Minibinder mutants against a putative heme iron utilization protein

The target is a putative heme iron utilization protein from Rhodospirillales.

Target sequence: MNERSEGTAAATLPGNNRTALRRVTRAARKAALATSQAGDQGGRPYVSLVALAFDHDLSPILLLSRLADHTRNLLADSRAALLLDGTDGYANPQTGPRVTLTGSVAEDADPRLRRRFLARHPGASLYAGFGDFAIWRMNVERAHFVGGFGRAVWFDAPLVAPEETAFMVGAEESALAEINDSHPDLLDALARRGGGEPSSGWRLVGIDPDGCELEAGESVLRLAFEQPPAAERSALSCLQSLVASQST

Starting binder sequence: GDEAIDALLAQDTPEAMAQITAPFNQIADSSDDDEDDSPEQRKLKRRIKKALENGGDEKELKKLFRDMRKLR

Folding the sequences together gives this model.
């Protein structure tokens, strides 16, 4: 993978650092999770690879086994960090973007989080119901955006204002169902804009303040809004506007 | 159920194997000697690691899926 093949999203980060942080974060499907080792290890750092999804407010959602070392570590000390590495496609990775999220990670049984994780990682449905697995959520306290070439900024939470998520938290599932059932032309247009093959059975699987996600079989697309939509707009209106705007 | 696992195993592709082994990777990457583990948990971890080392032995992976479902 390279910067040119991932196109304009990777090569043309927004100049606004908060917008860039959110775009890089929303695109991540995996991260390095840093935890403090439990027991006699004296809190020494441990780093592991995790799959992740995000709540509408950018809180990471994880699916963790209670038998895993990182989960044992979190039970002893909930403080953690996630490194989201957006540097794929950069010849020198030190010029590419990355995000560190810091905070605490705790188990959270809210079914909405489980649905969002499984939407992003549908293969996890094979084992999400095993007794040792549970959904965990990071309460983000601070985030560090590094965009390369001296762009480096810390942000305190919240990374996404509560009013930006209002139309989505209670309405996402019904909006997805409506759009998938009743708006096939919109789905095709979104897929084309994202570079997907037309008429390949694309379905909308998520919408958030920063964009939307489509899947067809194993293929995945993410489209980003150029500007955050007004908080009161419906999901359908936001997506229709996305399709209507001219791609550059 | 077992029907989904059988279907994935029948595909015999790296992608299908990645889906089958996904639940075990976190556990396999973890320490064998965690003192908080029960004897049963230590045995389970060893079984998982051995099954993955054997190239994802189909028979043992199916048995592991059944055993992991019983943890509920």
């Amino acid at each position: 993978m390279n910067e040119r093949s991932e196109g304009t999203a990777a090569a043309t980060l927004p100049g606004n650092n908060r917008t860039a942080l959110r775009r890089v974060t929303r695109a991540a499907r995996k991260a390095a999770l840093a935890t403090s080792q439990a027991g006699d290890q004296g809190g020494r750092p441990y780093v592991s690879l995790v799959a992740l999804a995000f709540d509408h407010d950018l809180s990471p959602i994880l699916l963790l086994s209670r038998l895993a070392d990182h989960t044992r570590n979190l039970l002893a000390d909930s403080r953690a960090a996630l490194l989201l590495d957006g540097t794929d496609g950069y010849a020198n990775p030190q010029t590419g973007p990355r995000v560190t999220l810091t905070g605490s990670v705790a188990e959270d049984a809210d079914p909405r989080l489980r649905r969002r994780f499984l939407a992003r990682h549908p293969g996890a449905s094979l084992y999400a119901g095993f007794g040792d697995f549970a959904i965990w959520r990071m309460n983000v306290e601070r985030a560090h955006f590094v965009g390369g070439f001296g762009r480096a900024v810390w942000f305190d939470a919240p990374l996404v204002a509560p009013e930006e998520t209002a139309f989505m938290v209670g309405a996402e599932e019904s909006a997805l169902a409506e759009i998938n059932d009743s708006h096939p032309d919109l789905l095709d247009a979104l897929a084309r804009r994202g570079g997907g093959e037309p008429s390949s059975g694309w379905r909308l699987v998520g919408i958030d303040p920063d964009g939307c996600e489509l899947e067809a079989g194993e293929s995945v697309l993410r489209l980003a809004f150029e500007q955050p939509p007004a908080a009161e707009r419906s999901a359908l209106s936001c997506l229709q506007s996305l399709v209507a705007s001219q791609s550059t | 159920g077992d029907e989904a696992i059988d279907a994935l195993l029948a595909q015999d592709t790296p992608e299908a194997m990645a889906q089958i082994t996904a639940p075990f990777n976190q556990i396999a990457d973890s320490s064998d000697d965690d003192e908080d583990d029960s004897p049963e948990q230590r045995k389970l971890k060893r079984r998982i690691k051995k099954a993955l080392e054997n190239g994802g032995d189909e028979k043992e992976l199916k048995k592991l899926f059944r055993d992991m479902r019983k943890l509920r």

All structures and effects on binding described here are computed predictions, not laboratory measurements.

Mutant 1. When introduced into the starting binder, our first parent, A22L+D37E is predicted to impair binding severely. In the parent, A22 on helix 2 lies against target Y127, and loop residue D37 forms a salt bridge with target R72. The mutant cannot be placed reliably on the target. Glutamate keeps the charge, so crowding by leucine seems the likelier cause, though the mutations are not separated.

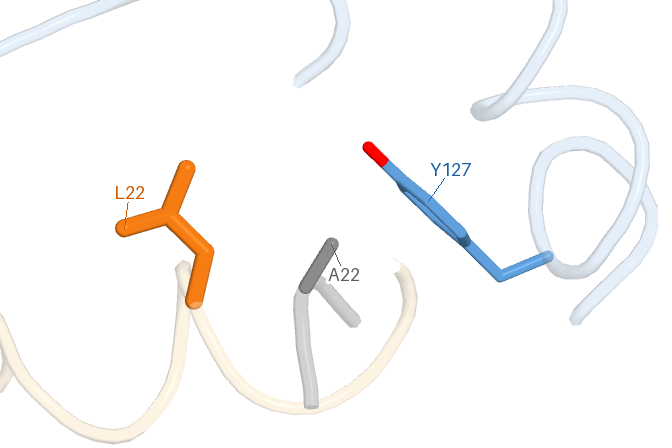
A22L beside target Y127, overlaid on the parent's pose, with the old side chain gray, the new one orange and the target blue. Dashes in these pictures mark polar contacts in a single prediction; the discussion ignores those that don't recur across predictions.

Mutant 2. If Q26K is introduced, the predicted verdict is severe impairment. The parent's Q26, on helix 2, hydrogen bonds to the backbone of target L63 and S65 and to target H70, against which it also rests. No dependable bound structure emerges with lysine, whose side chain can donate hydrogen bonds but cannot accept them as an amide does.

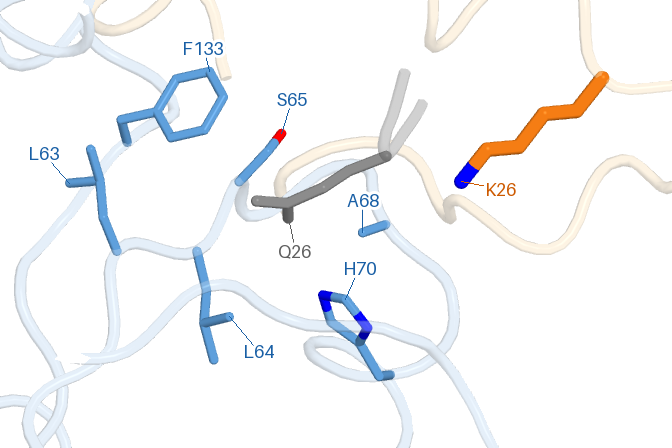
Q26K overlaid on the parent's pose, near target L63, S65 and H70.

Mutant 3. The P23V mutant looks like a large step backward in the prediction. Binder P23, on helix 2, sits against the rings of target Y127 and F130, and with valine the binder's position becomes uncertain. Proline's compact ring may fit these aromatics in a way that a branched side chain cannot.

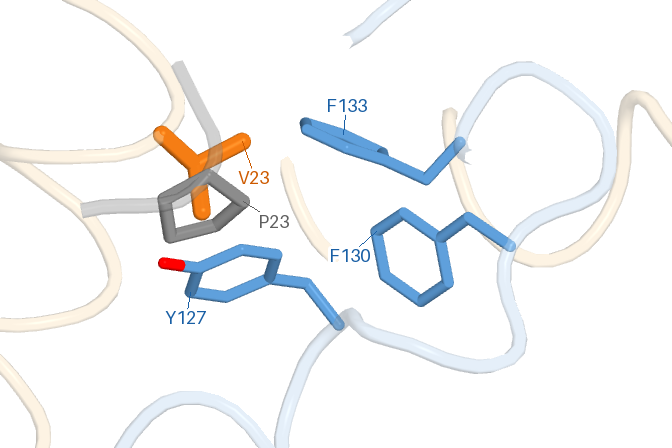
P23V with target Y127, F130 and F133.

Mutant 4. Consider Q26A+Q41Y, which is expected to worsen binding greatly. Alanine cannot make the side-chain hydrogen bonds of binder Q26, while tyrosine adds bulk where Q41, on helix 3, meets target L67. The modelled complex is unreliable, and either mutation could be responsible.

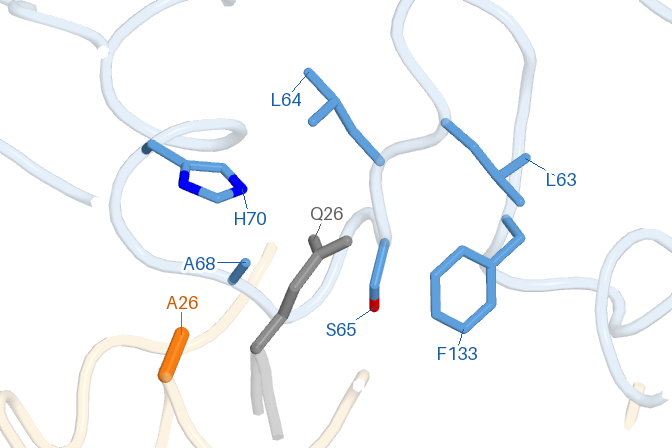
Q26A overlaid on the parent's pose, near target L63, S65 and H70.

Mutant 5. When introduced into the parent, P23W+S30R impairs predicted binding. Tryptophan puts a large ring where binder P23 meets target Y127 and F130. Arginine replaces a small loop serine that touches target A68 and D69 and hydrogen bonds to the latter's backbone. Both could disturb a close fit, but there is no trustworthy complex to show how.

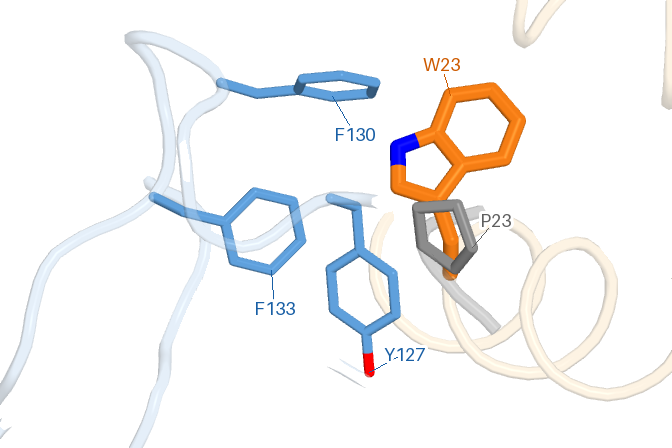
P23W with target Y127, F130 and F133.

Mutant 6. If S30P+D34T is introduced, the computed result is a large impairment. Proline removes the hydroxyl of binder S30 and restricts the loop. Threonine removes the charge of binder D34, which lies unfavorably near target D69 but also pairs with target R72. The mutant finds no convincing placement, suggesting that these costs outweigh any relief from repulsion.

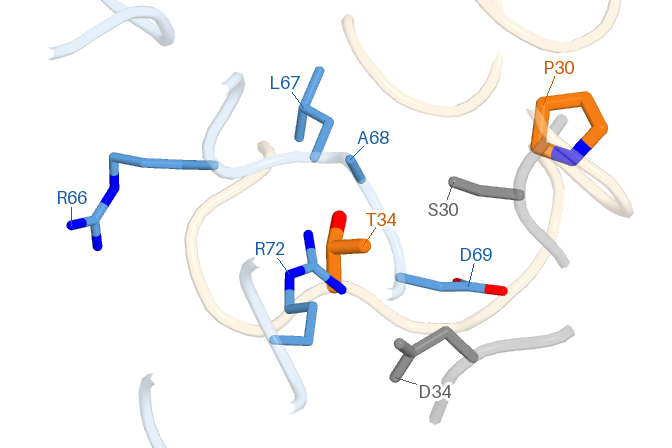
S30P+D34T overlaid on the parent's pose, near target A68, D69 and R72.

Mutant 7. Honestly, the Q26N+M68V mutant looks like a major setback for predicted binding. Both side chains become shorter: binder Q26 in its hydrogen-bonding site, and M68 on helix 4, which leans on target F130 in the parent. Lost reach at either site is plausible, although the mutant's contacts cannot be read with confidence.

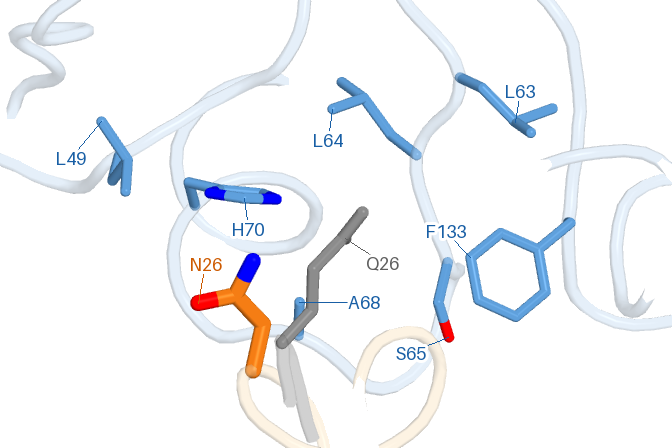
Q26N with target L63, S65, H70 and F133.

Mutant 8. Consider P23L+Q41V, which worsens modelled binding and leaves the bound arrangement in doubt. The parent's P23 and Q41 both meet hydrophobic target residues, Y127 and F130 for the first and L67 for the second. Hydrophobic replacements might seem suitable, so shape probably matters at one or both positions.

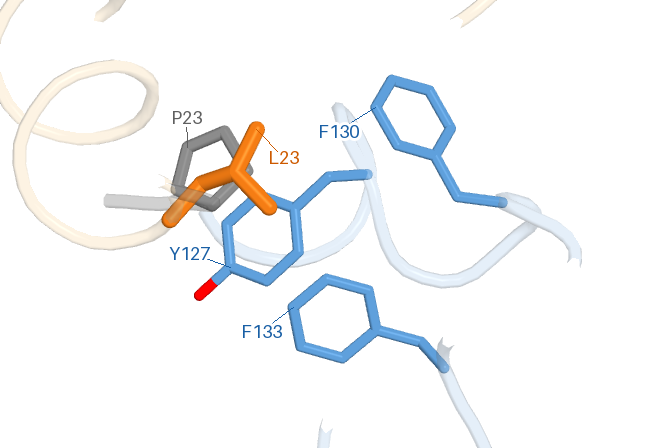
P23L with target Y127, F130 and F133.

Mutant 9. When introduced alone, Q26N is predicted to impair binding severely, again without a well-defined complex. It is therefore enough to cause a loss like that of mutant 7. Asparagine keeps the amide but is one methylene shorter, which suggests that the binder needs glutamine's length to reach target L63, S65 and H70.

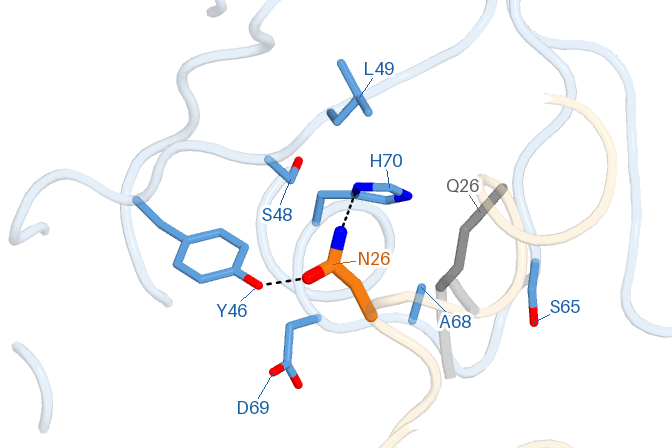
Q26N with target S65, A68, D69 and H70.

Mutant 10. If I27F+L71P is introduced, the expected verdict is impairment. In the parent, I27 on helix 2 rests on target S65 and L67, and L71 on helix 4 touches target D132. Phenylalanine may crowd the first site and proline may fray the helix end, but the mutant's placement is too uncertain to tell.

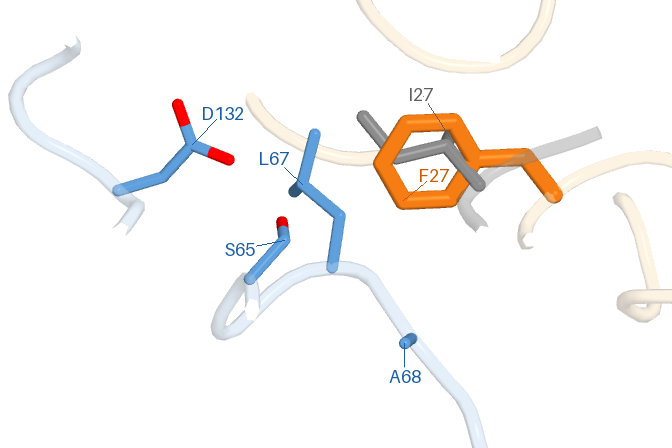
I27F with target S65, L67, A68 and D132.

Mutant 11. The L8A+Q19A mutant looks like a large step backward in computed binding. Binder L8 on helix 1 contacts target L126, while Q19 on helix 2 only grazes target L126 and E218. Trimming both gives no reliable complex, perhaps through lost hydrophobic contact or looser packing of the binder's own helices.

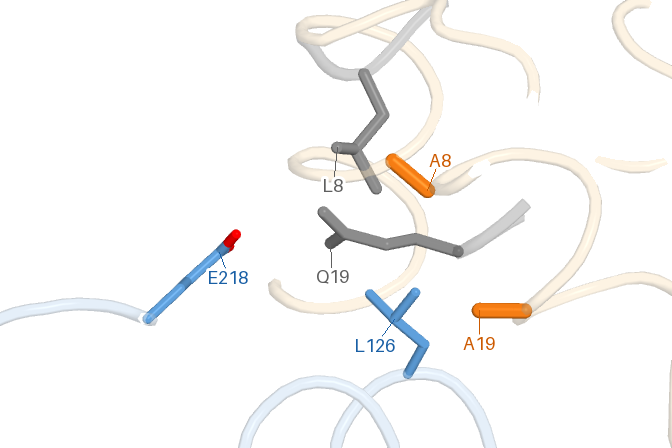
L8A+Q19A with target L126 and E218.

Mutant 12. Consider E35P, which improves predicted binding. The parent's loop residue E35 lies close to target D40, another negative charge, whereas proline makes no lasting target contact. Binder S31 gains a hydrogen bond to target D69, while binder S30 and K45 lose theirs to the backbone of target D69 and L67, respectively. Less repulsion, and possibly a stiffer loop, may explain the gain. This mutant becomes the parent.

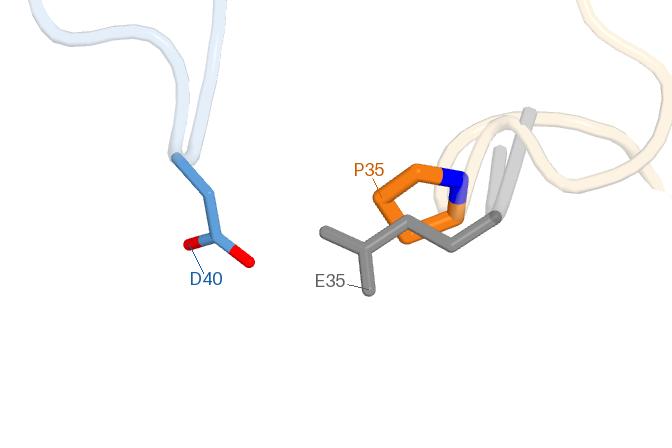
E35P with target D40.

Mutant 13. When introduced into the new parent, A22M sharply impairs modelled binding. Alanine's contact with target Y127 gives way to a poorly defined complex. As with leucine in mutant 1, the larger side chain may keep helix 2 from settling close to the target.

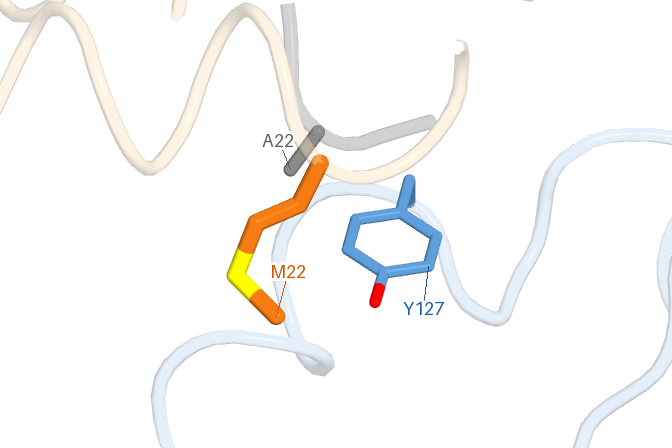
A22M with target Y127.

Mutant 14. If R69V is introduced, the predicted verdict is improvement. Binder position 69, on helix 4, contacts target F130 as either arginine or valine, and the binder's terminal R72 now reaches that ring too. A compact nonpolar side chain may suit this aromatic surface better than a long charged one. R69V joins E35P in the parent.

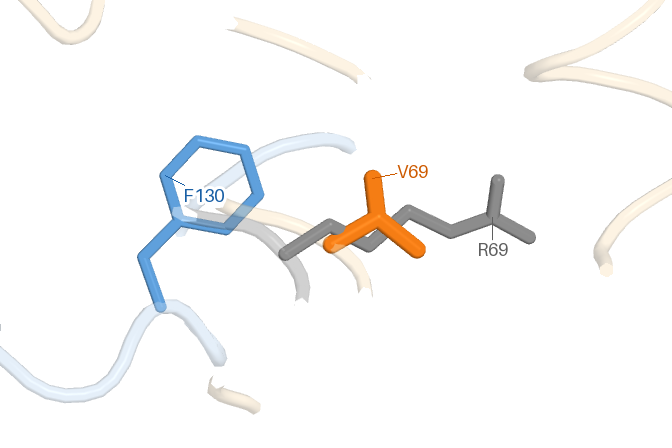
R69V with target F130.

Mutant 15. Honestly, the A22Y mutant looks like a step backward in the prediction. Tyrosine still lies against target Y127, so the contacts alone do not explain the loss. The setback is smaller than with methionine, perhaps because aromatic contact partly repays the cost of extra bulk.

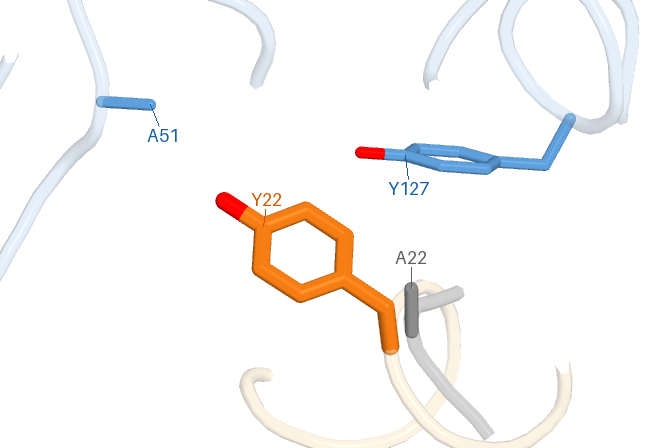
A22Y with target A51 and Y127.

Mutant 16. Consider Q19K, which leaves predicted binding about the same. Binder Q19 only brushes target E218, and lysine turns that into a salt bridge. Exposed ion pairs often gain little because both partners are already well solvated, which may apply here. The parent is unchanged.

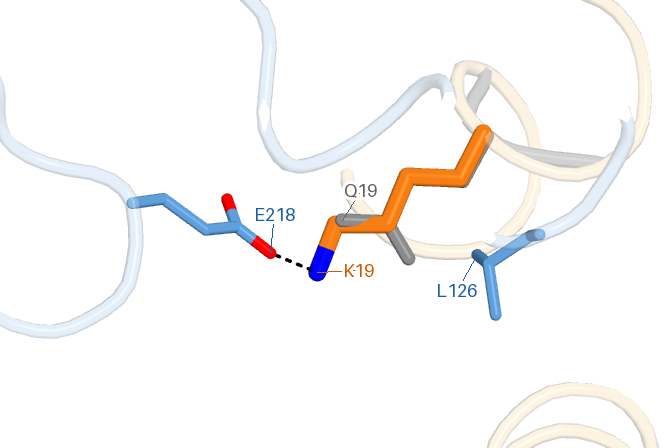
Q19K with target L126 and E218.

Mutant 17. When introduced together, A4R+K45L is expected to impair binding severely. On helix 1, A4 hardly reaches target L126, whereas arginine hydrogen bonds to target S125 and pairs with target E218. On helix 3, leucine removes K45's like-charge approach to target R72, which it only skims, but also gives up the packing against target L67. Binder D34 no longer sits close to target D69. The lost packing may outweigh these apparent gains, though neither mutation is tested alone.

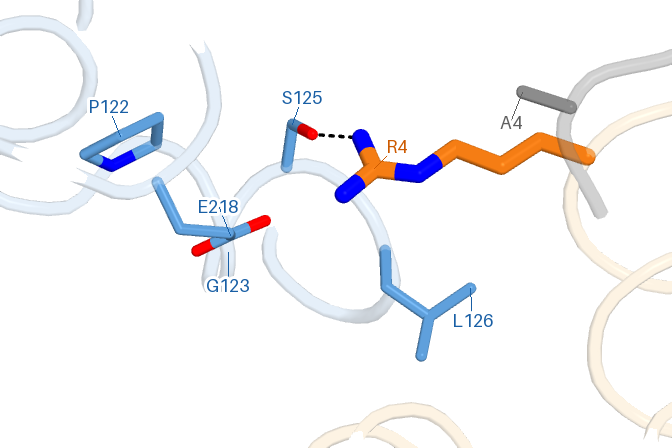
A4R with target S125, L126 and E218.

Mutant 18. If Q19K+D37L is introduced, the computed verdict is improvement. Binder K19 pairs with target E218 and lies against target L126. Binder L37 trades aspartate's salt bridge with target R72 for packing against target R66 and L67. Nearby, binder D33 now pairs with target R72, and binder D34 pairs with target R66 and rests on target R72. The like-charge approaches of binder D34 and K45 disappear. Since Q19K alone changes little, D37L probably drives the gain, possibly with help from the lysine. Both mutations are kept.

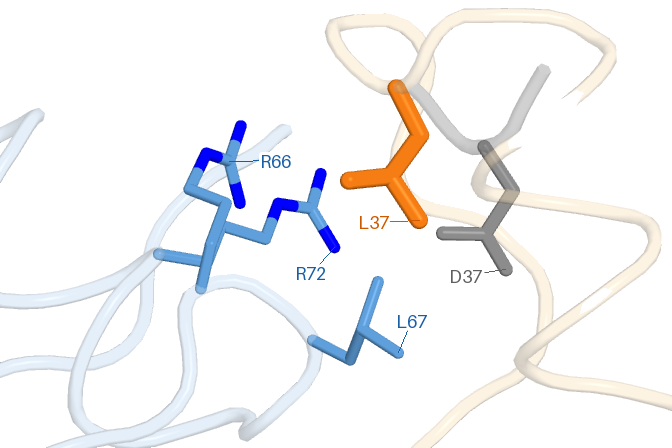
D37L with target R66, L67 and R72.

The best design overall is Q19K+E35P+D37L+R69V. It is predicted to bind far better than the starting binder, and its interface is modelled with confidence.

Final binder sequence: GDEAIDALLAQDTPEAMAKITAPFNQIADSSDDDPDLSPEQRKLKRRIKKALENGGDEKELKKLFRDMVKLR

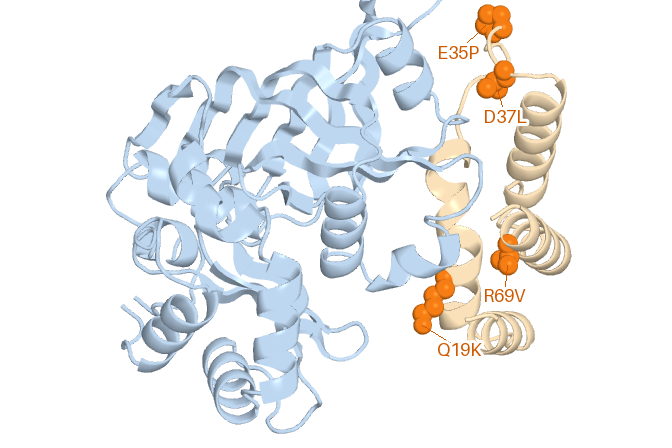
The final complex, with the target pale blue, the binder pale orange and the side chains of Q19K+E35P+D37L+R69V as orange spheres.

The predictions favor a binder anchored by a closely fitting helix 2. That means a small alanine at 22 against target Y127, proline at 23 against target Y127, F130 and F133, and glutamine at 26 to hydrogen bond with target H70 and the backbone of target L63 and S65. Lysine at 19 can pair with target E218, but offers little alone.

Around this anchor, the favored design covers two hydrophobic patches. Binder I27, L37 and L44, along with Q41 and K45, gather around target L67, while binder F65, M68 and V69 cover target F130. In the binder's loop, the predictions favor aspartates at 33 and 34 near target R66 and R72, proline over glutamate at 35, and leucine at 37.

The predictions argue against enlarging binder position 22, replacing P23, shortening or charging Q26, and placing an acid near target D40. Binder L8 and K45 also seem worth keeping, though that evidence comes only from double mutants. An added salt bridge is not by itself a sign of better predicted binding.